# Antibody swaps against a Desulfurella cofactor biosynthesis protein

A proline, set in a loop just beyond a strand, is the landmark of this binding site. The target is a dinitrogenase iron-molybdenum cofactor biosynthesis domain-containing protein from Desulfurella, and the binder is an antibody Fv. All structures and outcomes here are computed, not measured.

Target: MKIAIPVKDNSLEIFPRTGQAPYFAIFNDSKFSHLVKNTIEEHDEENASIDHVEFHRKQVEALGDIDAVLVLKIGKHIKQALEEKNIQIIEFPNSDYKNAKELIENYNNKK

Starting binder: VH: EVQLQQSGAELVKPGASVKLSCTASGFKFLFYQMHWVKQRPEKGLEWIGRILIFINLIKYDPKFQDKATITADTSSNTAYLQLSSLTSEDTAVYYCAGSNSGSMKYWGQGTTLTVSS VL: DIQMTQSPASLSASVGETVTITCRASGNIGDQVAWYQQKQGKSPQLLVYNADLLADGVPSRFSGSGSGTQYSLKINSLQPEDFGSYYCQHILDYPFTFGGGTKLEIK

Here is the predicted structure of the unmutated complex.
Amino acid sequence: MKIAIPVKDNSLEIFPRTGQAPYFAIFNDSKFSHLVKNTIEEHDEENASIDHVEFHRKQVEALGDIDAVLVLKIGKHIKQALEEKNIQIIEFPNSDYKNAKELIENYNNKK
Amino acid sequence: EVQLQQSGAELVKPGASVKLSCTASGFKFLFYQMHWVKQRPEKGLEWIGRILIFINLIKYDPKFQDKATITADTSSNTAYLQLSSLTSEDTAVYYCAGSNSGSMKYWGQGTTLTVSS
Amino acid sequence: DIQMTQSPASLSASVGETVTITCRASGNIGDQVAWYQQKQGKSPQLLVYNADLLADGVPSRFSGSGSGTQYSLKINSLQPEDFGSYYCQHILDYPFTFGGGTKLEIK
């Protein structure tokens, strides 16, 4: 099972705004695998003349074959792009965890 | 097709506890965010709490924190709501609701709980 | 905790009319708002998520709008099947509070 989590950098600190995250951390079977560099949209999401969903489809395609994303905040256009590929979206607005590795790799040991 | 099937109506005495169930089918239970919602007669909806099943992360509205216990069993695709120290104020319909996202897309049919002396 | 103030508490309207229901949040919730319809004796159903996205199967006469602390649900060309109760909810942070509800009665 492959999970993507938006992160700031190789520290794996969770990044709160999914579409603006510099990287996604990929976990395979609850183990950290690698980072995927994110292409960040540089214009206003409210600009109706831009096909924001098509931009985010390319972001989602770069994640490869993943089953789910685990996120704090997610914008409507990237959410639609993920849903089109049947990628599960798990939102957790407040978490005791600030690090993606701690969140995923230790959840069984903390429960 | 996604379905949330809740346990049947309960009639209980004050001071007792009850455990309500919500069984999911038609999607991967592990990826669910399952919410519990209370609705008293002629009252609105009250959010009780939520479980992120994948990481077993449970959060409650503070006013339910000493009343409710939310659990899940991934082997049976079932979420539970246990209510303790029942009073007449706990008489309500209880819904489970959730999806693989933050919004509550799928709803169970509701379980009527009656607390009567 | 963020409170959702929903208005009006009740509303009567005729078939074919356009109605608007509003929710005011006690703090900025971004677009983290959902709207639900509950028909008499039934479970709630999701209508709108992320403030303005229609859930699958919801008629286009329903629309959501707003930003910051002010959000609205609009029903154009009201139909007989639209009567019931409507609730907003924020999903920004715990607790995910609901508005007090709006009972929509068809004249």
């Amino acid at each position: 099972m492959k999970i993507a989590i938006p992160v700031k950098d190789n520290s794996l600190e969770i990044f709160p705004r999914t579409g603006q995250a510099p990287y996604f951390a990929i976990f395979n079977d609850s183990k950290f695998s690698h980072l995927v560099k994110n292409t960040i949209e540089e214009h206003d999401e409210e600009n109706a003349s831009i096909d924001h969903v098509e931009f985010h489809r390319k972001q989602v395609e770069a994640l490869g074959d993943i089953d789910a994303v685990l996120v704090l905040k997610i914008g409507k256009h990237i959410k639609q792009a993920l849903e089109e590929k049947n990628i599960q979206i798990i939102e957790f607005p407040n978490s005791d965890y600030k690090n993606a590795k701690e969140l995923i790799e230790n959840y069984n040991n903390k429960k | 097709e996604v379905q949330l099937q809740q346990s049947g109506a309960e009639l209980v005495k004050p001071g007792a506890s009850v455990k309500l169930s919500c069984t999911a089918s038609g999607f991967k239970f592990l990826f669910y965010q399952m919410h519990w919602v209370k609705q008293r007669p002629e009252k609105g909806l009250e959010w009780i709490g939520r479980i992120l099943i994948f990481i077993n992360l449970i959060k409650y509205d503070p006013k339910f924190q000493d009343k409710a216990t939310i659990t899940a069993d991934t082997s049976s695709n079932t979420a539970y709501l246990q209510l303790s120290s029942l009073t007449s104020e706990d008489t309500a319909v209880y819904y489970c609701a959730g999806s693989n996202s933050g919004s509550m897309k799928y709803w169970g049919q509701g379980t009527t709980l009656t607390v009567s002396s | 905790d963020i409170q959702m103030t929903q208005s009006p508490a009740s509303l009567s309207a005729s078939v074919g009319e356009t109605v608007t229901i509003t929710c005011r949040a006690s703090g900025n919730i971004g677009d983290q708002v959902a709207w639900y319809q509950q028909k008499q004796g039934k479970s709630p159903q999701l209508l709108v998520y992320n403030a303005d996205l229609l859930a699958d199967g919801v008629p286009s006469r329903f629309s959501g709008s707003g930003s910051g602390t002010q959000y609205s649900l609009k029903i154009n060309s009201l139909q007989p099947e639209d009567f019931g109760s409507y609730y907003c909810q924020h999903i920004l942070d715990y607790p995910f509070t609901f508005g007090g509800g709006t009972k929509l009665e068809i004249k």

Numbering runs sequentially along each chain. Binder residues are marked VH or VL; all others belong to the target.

## Design 1

VH takes histidine in place of Gln33, proline in place of Ile53 and tyrosine in place of Ile58; VL takes glutamate in place of Asp93. VH Gln33 hydrogen-bonds to the Glu91 backbone, neither isoleucine makes lasting contact, and VL Asp93 grazes Pro93 and Asn94.

The predicted call: better, making this the working design.

The pose shifts. VH His33 keeps the hydrogen bond and adds packing on Ile90 and Phe92. VH Tyr58 lies against Asn109, Lys110 and Lys111, with a backbone hydrogen bond to Asn109. The other swaps add little contact, so these rings are plausible contributors, though neither is tested alone.

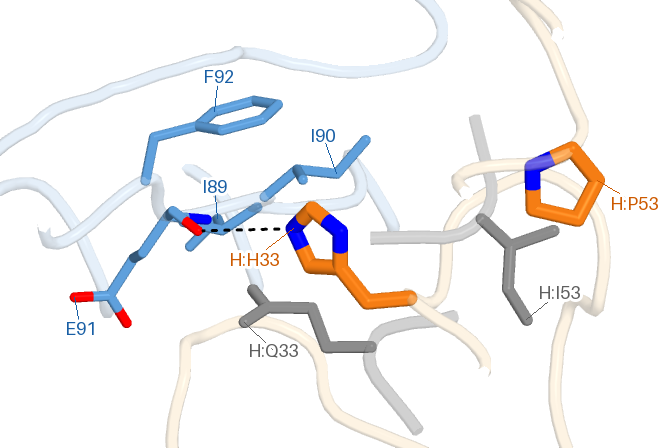
VH Gln33 to histidine and VH Ile53 to proline beside Ile90, Glu91 and Phe92, with old side chains gray, new ones orange and target residues blue. Dashes in these pictures mark polar contacts in a single prediction; only those that persist from model to model count as bonds in the text.

## Design 2

VH takes tyrosine in place of Phe54, aspartate in place of Tyr58 and arginine in place of Asn100. VH Phe54 rests on Met1, Ile3, Leu70 and Ile90, VH Tyr58 holds the target's C-terminal tail, and VH Asn100 pairs backbones with Glu91.

This form is predicted to grip far less tightly and is dropped.

No reliable pose emerges, so contacts cannot explain the loss.

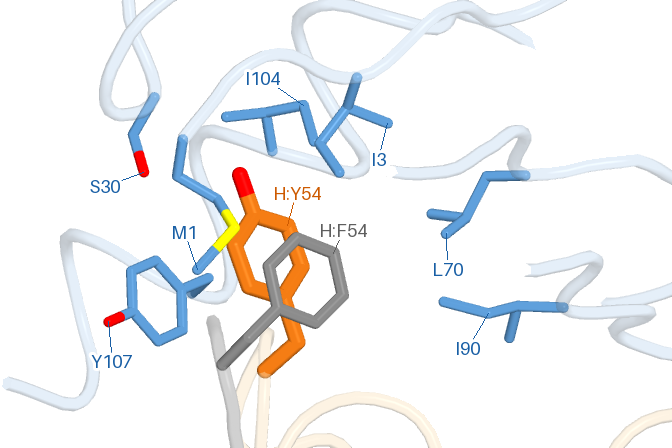
VH Phe54 to tyrosine, with Met1, Ile3, Leu70 and Ile90.

## Design 3

VH takes leucine in place of Phe54, whose ring covers the hydrophobic patch of Met1, Ile3, Leu70 and Ile90.

Following this swap, the binder is predicted to bind more strongly and becomes the working design.

VH Leu54 touches only Met1 and Ile3, while neighbouring VH Ile55 gains contact with Leu103. The smaller hydrophobic side chain may let the loop settle more comfortably.

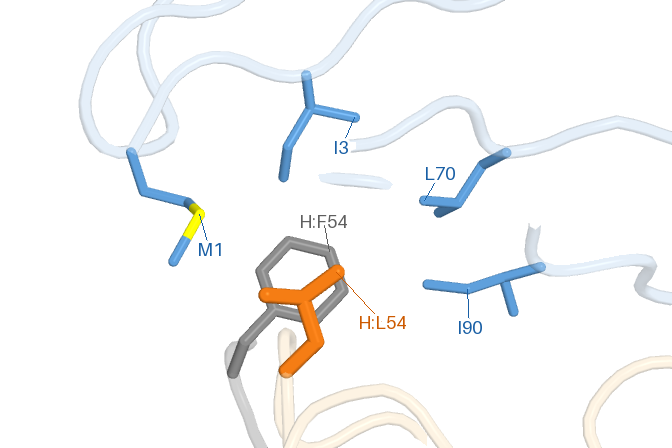
VH Phe54 to leucine, with Met1, Ile3, Leu70 and Ile90.

## Design 4

Valine goes in place of VH Tyr58, which lies against Asn109 and Lys110, and arginine in place of VL Leu92, which pairs backbones with Asn94.

Under these swaps, the modelled interface weakens, and neither is kept.

The valine makes no lasting contact, the arginine only grazes Pro93 and Asn94, and VH Ile55 loses a backbone hydrogen bond to Asn106. Valine may be too short to reach the tail, although either swap could be responsible.

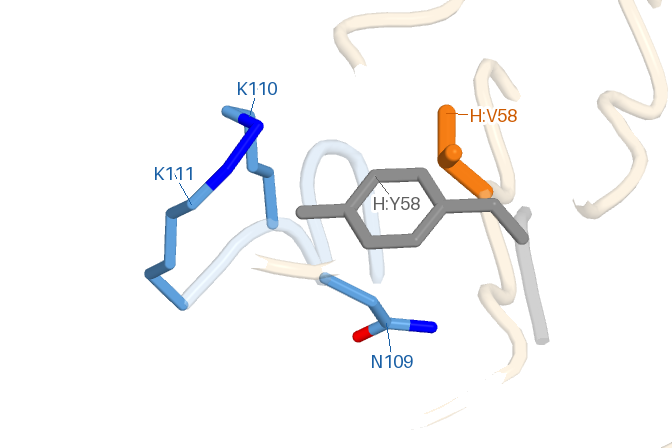
VH Tyr58 to valine, with Asn109, Lys110 and Lys111.

## Design 5

VH takes aspartate in place of Tyr58 and arginine in place of Lys59; VL takes methionine in place of Leu92. The old residues respectively touch the tail, form a salt bridge with Asp96 and pair backbones with Asn94.

The predicted call: worse, so the working design stands.

VH Arg59 preserves the salt bridge and reaches Tyr97, but VH Asp58 leaves the tail, and backbone bonds to Asn94 and Asn106 disappear. A small charged group probably cannot replace a broad ring.

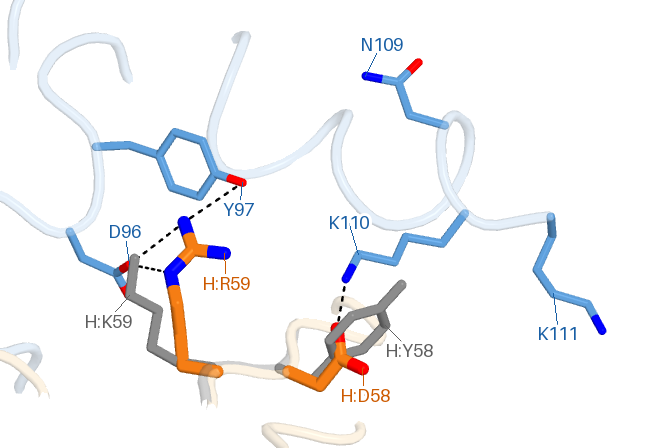
VH Tyr58 to aspartate and VH Lys59 to arginine, with Asp96, Tyr97, Asn109 and Lys110.

## Design 6

Tyrosine goes in place of VH Asn56, which makes a backbone hydrogen bond to Asn109, and serine in place of VL Tyr94, which leans on Pro93.

This form is expected to grip less tightly and is set aside.

VH Tyr56 merely brushes Lys110, VL Ser94 loses hold of Pro93, and the bond from VH Ile55 to Asn106 goes. Aromatic rings stack well on proline, so uncovering Pro93 may account for part of the cost.

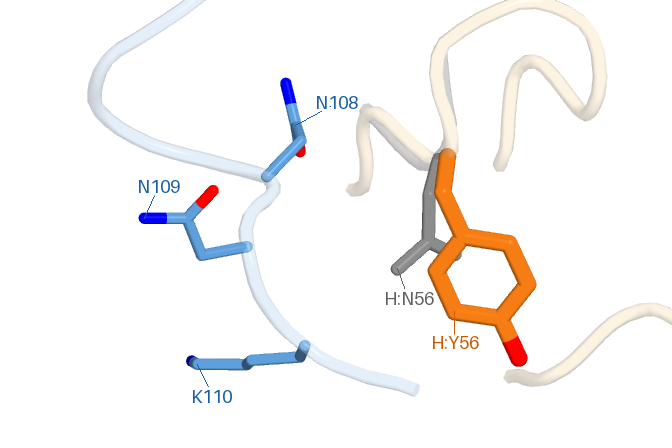
VH Asn56 to tyrosine, with Asn108, Asn109 and Lys110.

## Design 7

VL takes aspartate in place of Gly30, tyrosine in place of Gln32 and threonine in place of Ile91. The first two have no stable contact, and the isoleucine grazes Pro93.

Following these swaps, predicted binding is stronger, and all three join the working design.

VL Asp30 and VL Tyr32 brush Lys73, VL Thr91 still grazes Pro93, and VL Leu92 loses its backbone bond to Asn94. Attraction between aspartate and lysine might help, but such faint contacts do not explain the gain.

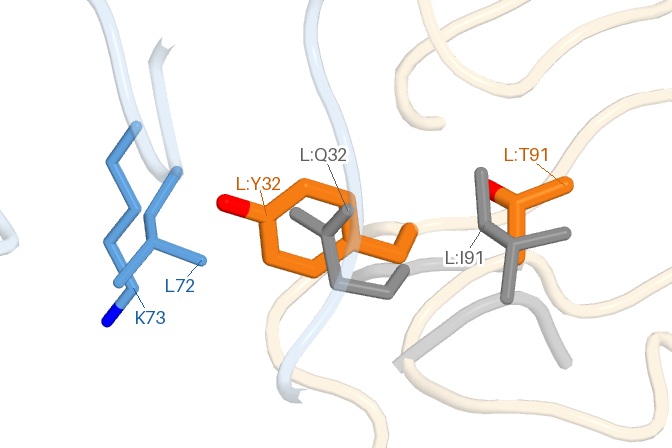
VL Ile91 to threonine and VL Gln32 to tyrosine, with Leu72 and Lys73.

## Design 8

VL takes tyrosine in place of Leu92, which now only skims the target's Pro93 and Asn94.

Under this swap, the modelled interface becomes neither appreciably stronger nor weaker, and leucine stays.

Tyrosine skims the same residues, suggesting that the extra bulk finds nothing to rest on.

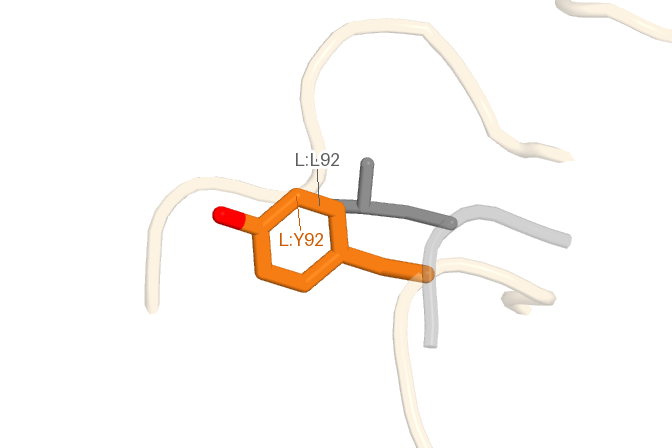
VL Leu92 to tyrosine, with no target residue near enough to draw.

## Design 9

VH takes threonine in place of Tyr32, isoleucine in place of Leu57 and serine in place of Asn100. The tyrosine has no lasting contact, the leucine touches Tyr97, and the asparagine pairs backbones with Glu91.

The predicted call: worse, and the swaps are discarded.

VH Ser100 retains the pairing, and VH Ile57 touches both Tyr97 and Phe92. Other packing on Phe92 grows too, while VH Lys28 leaves Gln88. These contacts offer no clear explanation.

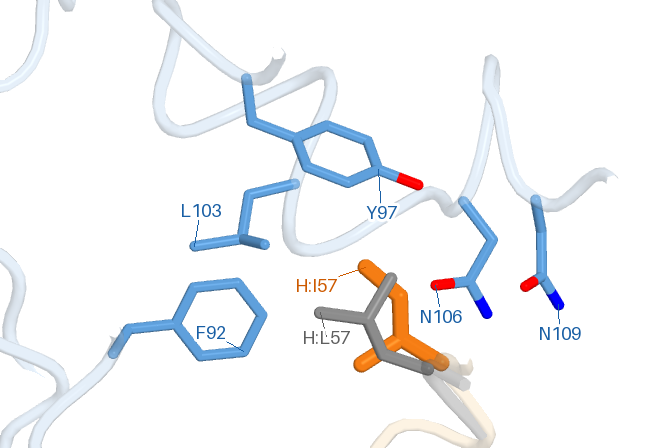
VH Leu57 to isoleucine, with Phe92, Tyr97 and Leu103.

## Design 10

VH takes asparagine in place of both Lys28 and Lys59, and glutamine in place of Tyr58; VL takes valine in place of Glu93. The lysines respectively touch Gln88 and graze Asp96, the tyrosine packs along the tail and hydrogen-bonds to Asn109, and the glutamate skims Pro93.

This form is predicted to grip far less tightly and is not kept.

VL Val93 meets Asn94, but both asparagines lack stable contact and VH Gln58 only brushes Lys110. VH Asn56, VH Tyr60 and VH Gln65 also lose tail contacts, suggesting that the replaced tyrosine supports a wider network.

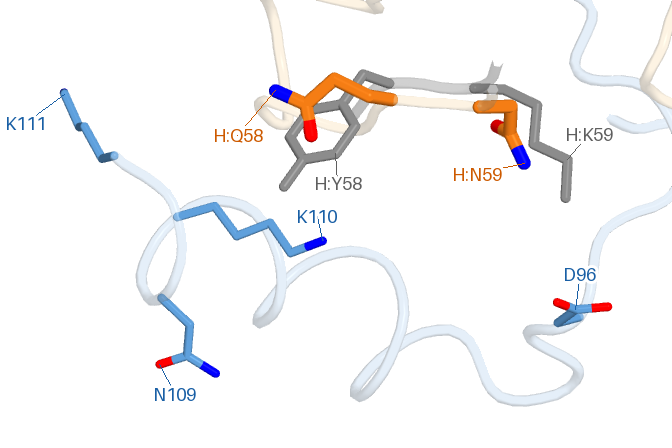
VH Tyr58 to glutamine and VH Lys59 to asparagine, with Asp96, Asn109, Lys110 and Lys111.

## Design 11

VH takes leucine in place of Lys28 and methionine in place of His33; VL takes isoleucine in place of Glu93. The lysine touches Gln88, the histidine rests on Ile90 and bonds to the Glu91 backbone, and the glutamate skims Pro93.

Following these swaps, predicted binding is far weaker, leaving the working design unchanged.

VH Leu28 still touches Gln88, and VL Ile93 grazes Asn94. VH Met33 moves to Phe92, and its side chain cannot donate the hydrogen bond, a likely cost. VH Tyr58 also loses a backbone bond to Asn109, and VL Tyr94 leaves Pro93.

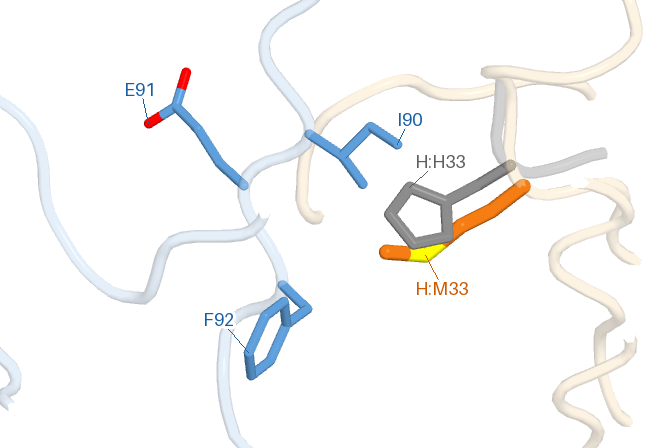
VH His33 to methionine, with Ile90, Glu91 and Phe92.

## Design 12

VH takes tryptophan in place of Tyr32, asparagine in place of Leu52 and isoleucine in place of Tyr58; VL takes proline in place of Phe96. The first has no stable contact, while the others cover Ile90, the tail and Pro93 respectively.

Under these swaps, the interface is expected to become far weaker, and none is retained.

The pose is too uncertain to read. Disturbing three packing sites at once is a plausible cause.

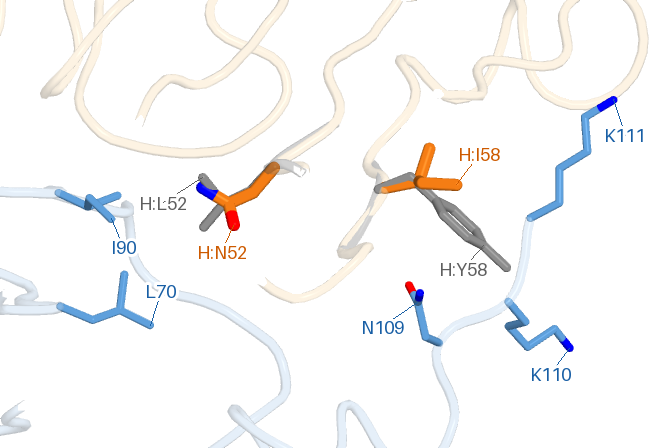
VH Tyr58 to isoleucine and VH Leu52 to asparagine, overlaid on the working design's pose, with Leu70, Ile90 and Asn109 to Lys111.

## Design 13

VH takes tyrosine in place of Leu57 and proline in place of Ser101; VL takes phenylalanine in place of Tyr94. The old residues rest on Tyr97, Glu91 and Pro93 respectively.

The predicted call: far worse, so nothing carries forward.

VH Tyr57 adds Phe92, Leu103 and a hydrogen bond to the Asp96 backbone, VH Pro101 stays on Glu91, and VL Phe94 only brushes Asn94. Despite further gains nearby, VH His33 leaves Ile90, and bonds to Asn109 and Lys111 break. The new contacts may displace more valuable ones.

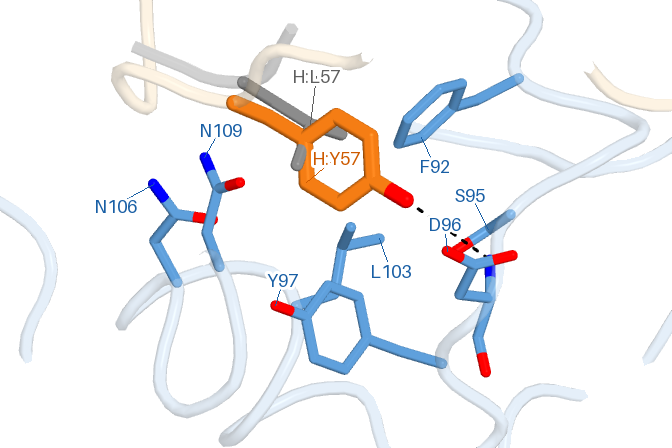
VH Leu57 to tyrosine, with Phe92, Asp96, Tyr97 and Leu103.

## Design 14

Methionine goes in place of both VH Phe31 and VL Phe96, and phenylalanine in place of VH Tyr32. VH Phe31 nestles among Met1, Ala68, Gln88 and Ile90, VL Phe96 covers Pro93, and VH Tyr32 lacks lasting contact.

This form is predicted to grip far less tightly and is dropped.

Both methionines keep the old partners, and VH Phe32 grazes Gln88. VH Lys28 leaves Gln88, and VH Tyr58 leaves Lys111. Flexible side chains may fit these surfaces less snugly than flat rings.

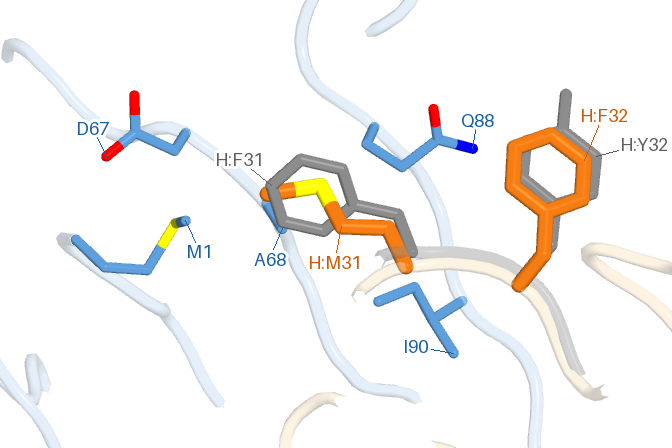
VH Phe31 to methionine and VH Tyr32 to phenylalanine, with Met1, Ala68, Gln88 and Ile90.

## Design 15

Leucine goes in place of VH Gly102, and lysine in place of VL Leu53. Neither old residue has stable contact in the working design.

Following these swaps, the binder is predicted to bind more strongly, and both are kept.

VH Leu102 lies across Glu91, Phe92 and Pro93, while VL Lys53 makes no lasting contact. VL Leu92 regains its backbone bond to Asn94, and VH Lys28 leaves Gln88. The new leucine probably fills space that glycine leaves empty, though its effect is not isolated.

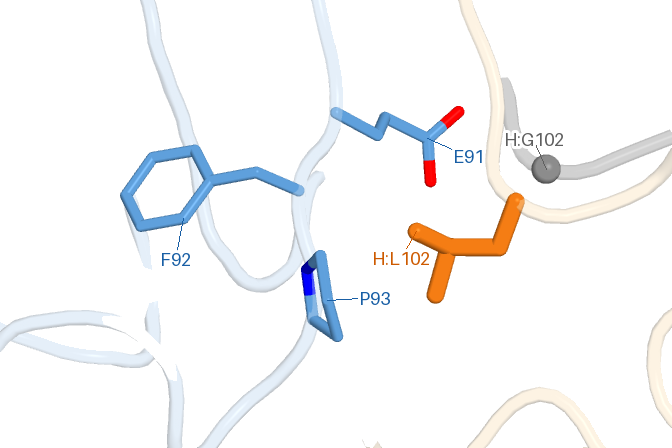
VH Gly102 to leucine, with Glu91, Phe92 and Pro93.

## What this target wants

Design 15 is the best overall, with predicted binding far stronger than at the start. It accumulates the swaps of designs 1, 3, 7 and 15.

Final binder: VH: EVQLQQSGAELVKPGASVKLSCTASGFKFLFYHMHWVKQRPEKGLEWIGRILPLINLYKYDPKFQDKATITADTSSNTAYLQLSSLTSEDTAVYYCAGSNSLSMKYWGQGTTLTVSS VL: DIQMTQSPASLSASVGETVTITCRASGNIDDYVAWYQQKQGKSPQLLVYNADKLADGVPSRFSGSGSGTQYSLKINSLQPEDFGSYYCQHTLEYPFTFGGGTKLEIK

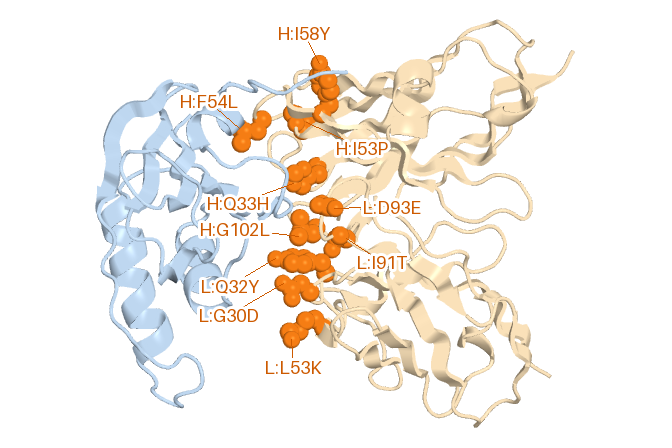
The final complex, with the target pale blue, the binder pale orange and side chains that differ from the start as orange spheres.

The predictions favor hydrophobic cover for Met1, Ile3 and Ile90: phenylalanine at VH 31 and leucines at VH 52 and VH 54. Only the last shows its advantage in a lone swap. Along the Ile90 to Phe92 strand, they favor a ring that can hydrogen-bond at VH 33, backbone pairing at VH 100 and an aliphatic side chain at VH 102. Pro93 appears best served by tyrosine at VL 94 and phenylalanine at VL 96, and the tail by tyrosine at VH 58, supported by VH Asn56 and nearby framework residues.

The predictions disfavor designs that trade these rings for small or flexible side chains, or that gain contacts around VH 57 while loosening the strand and tail. Because these warnings come from combined swaps, the cost at each position remains an inference.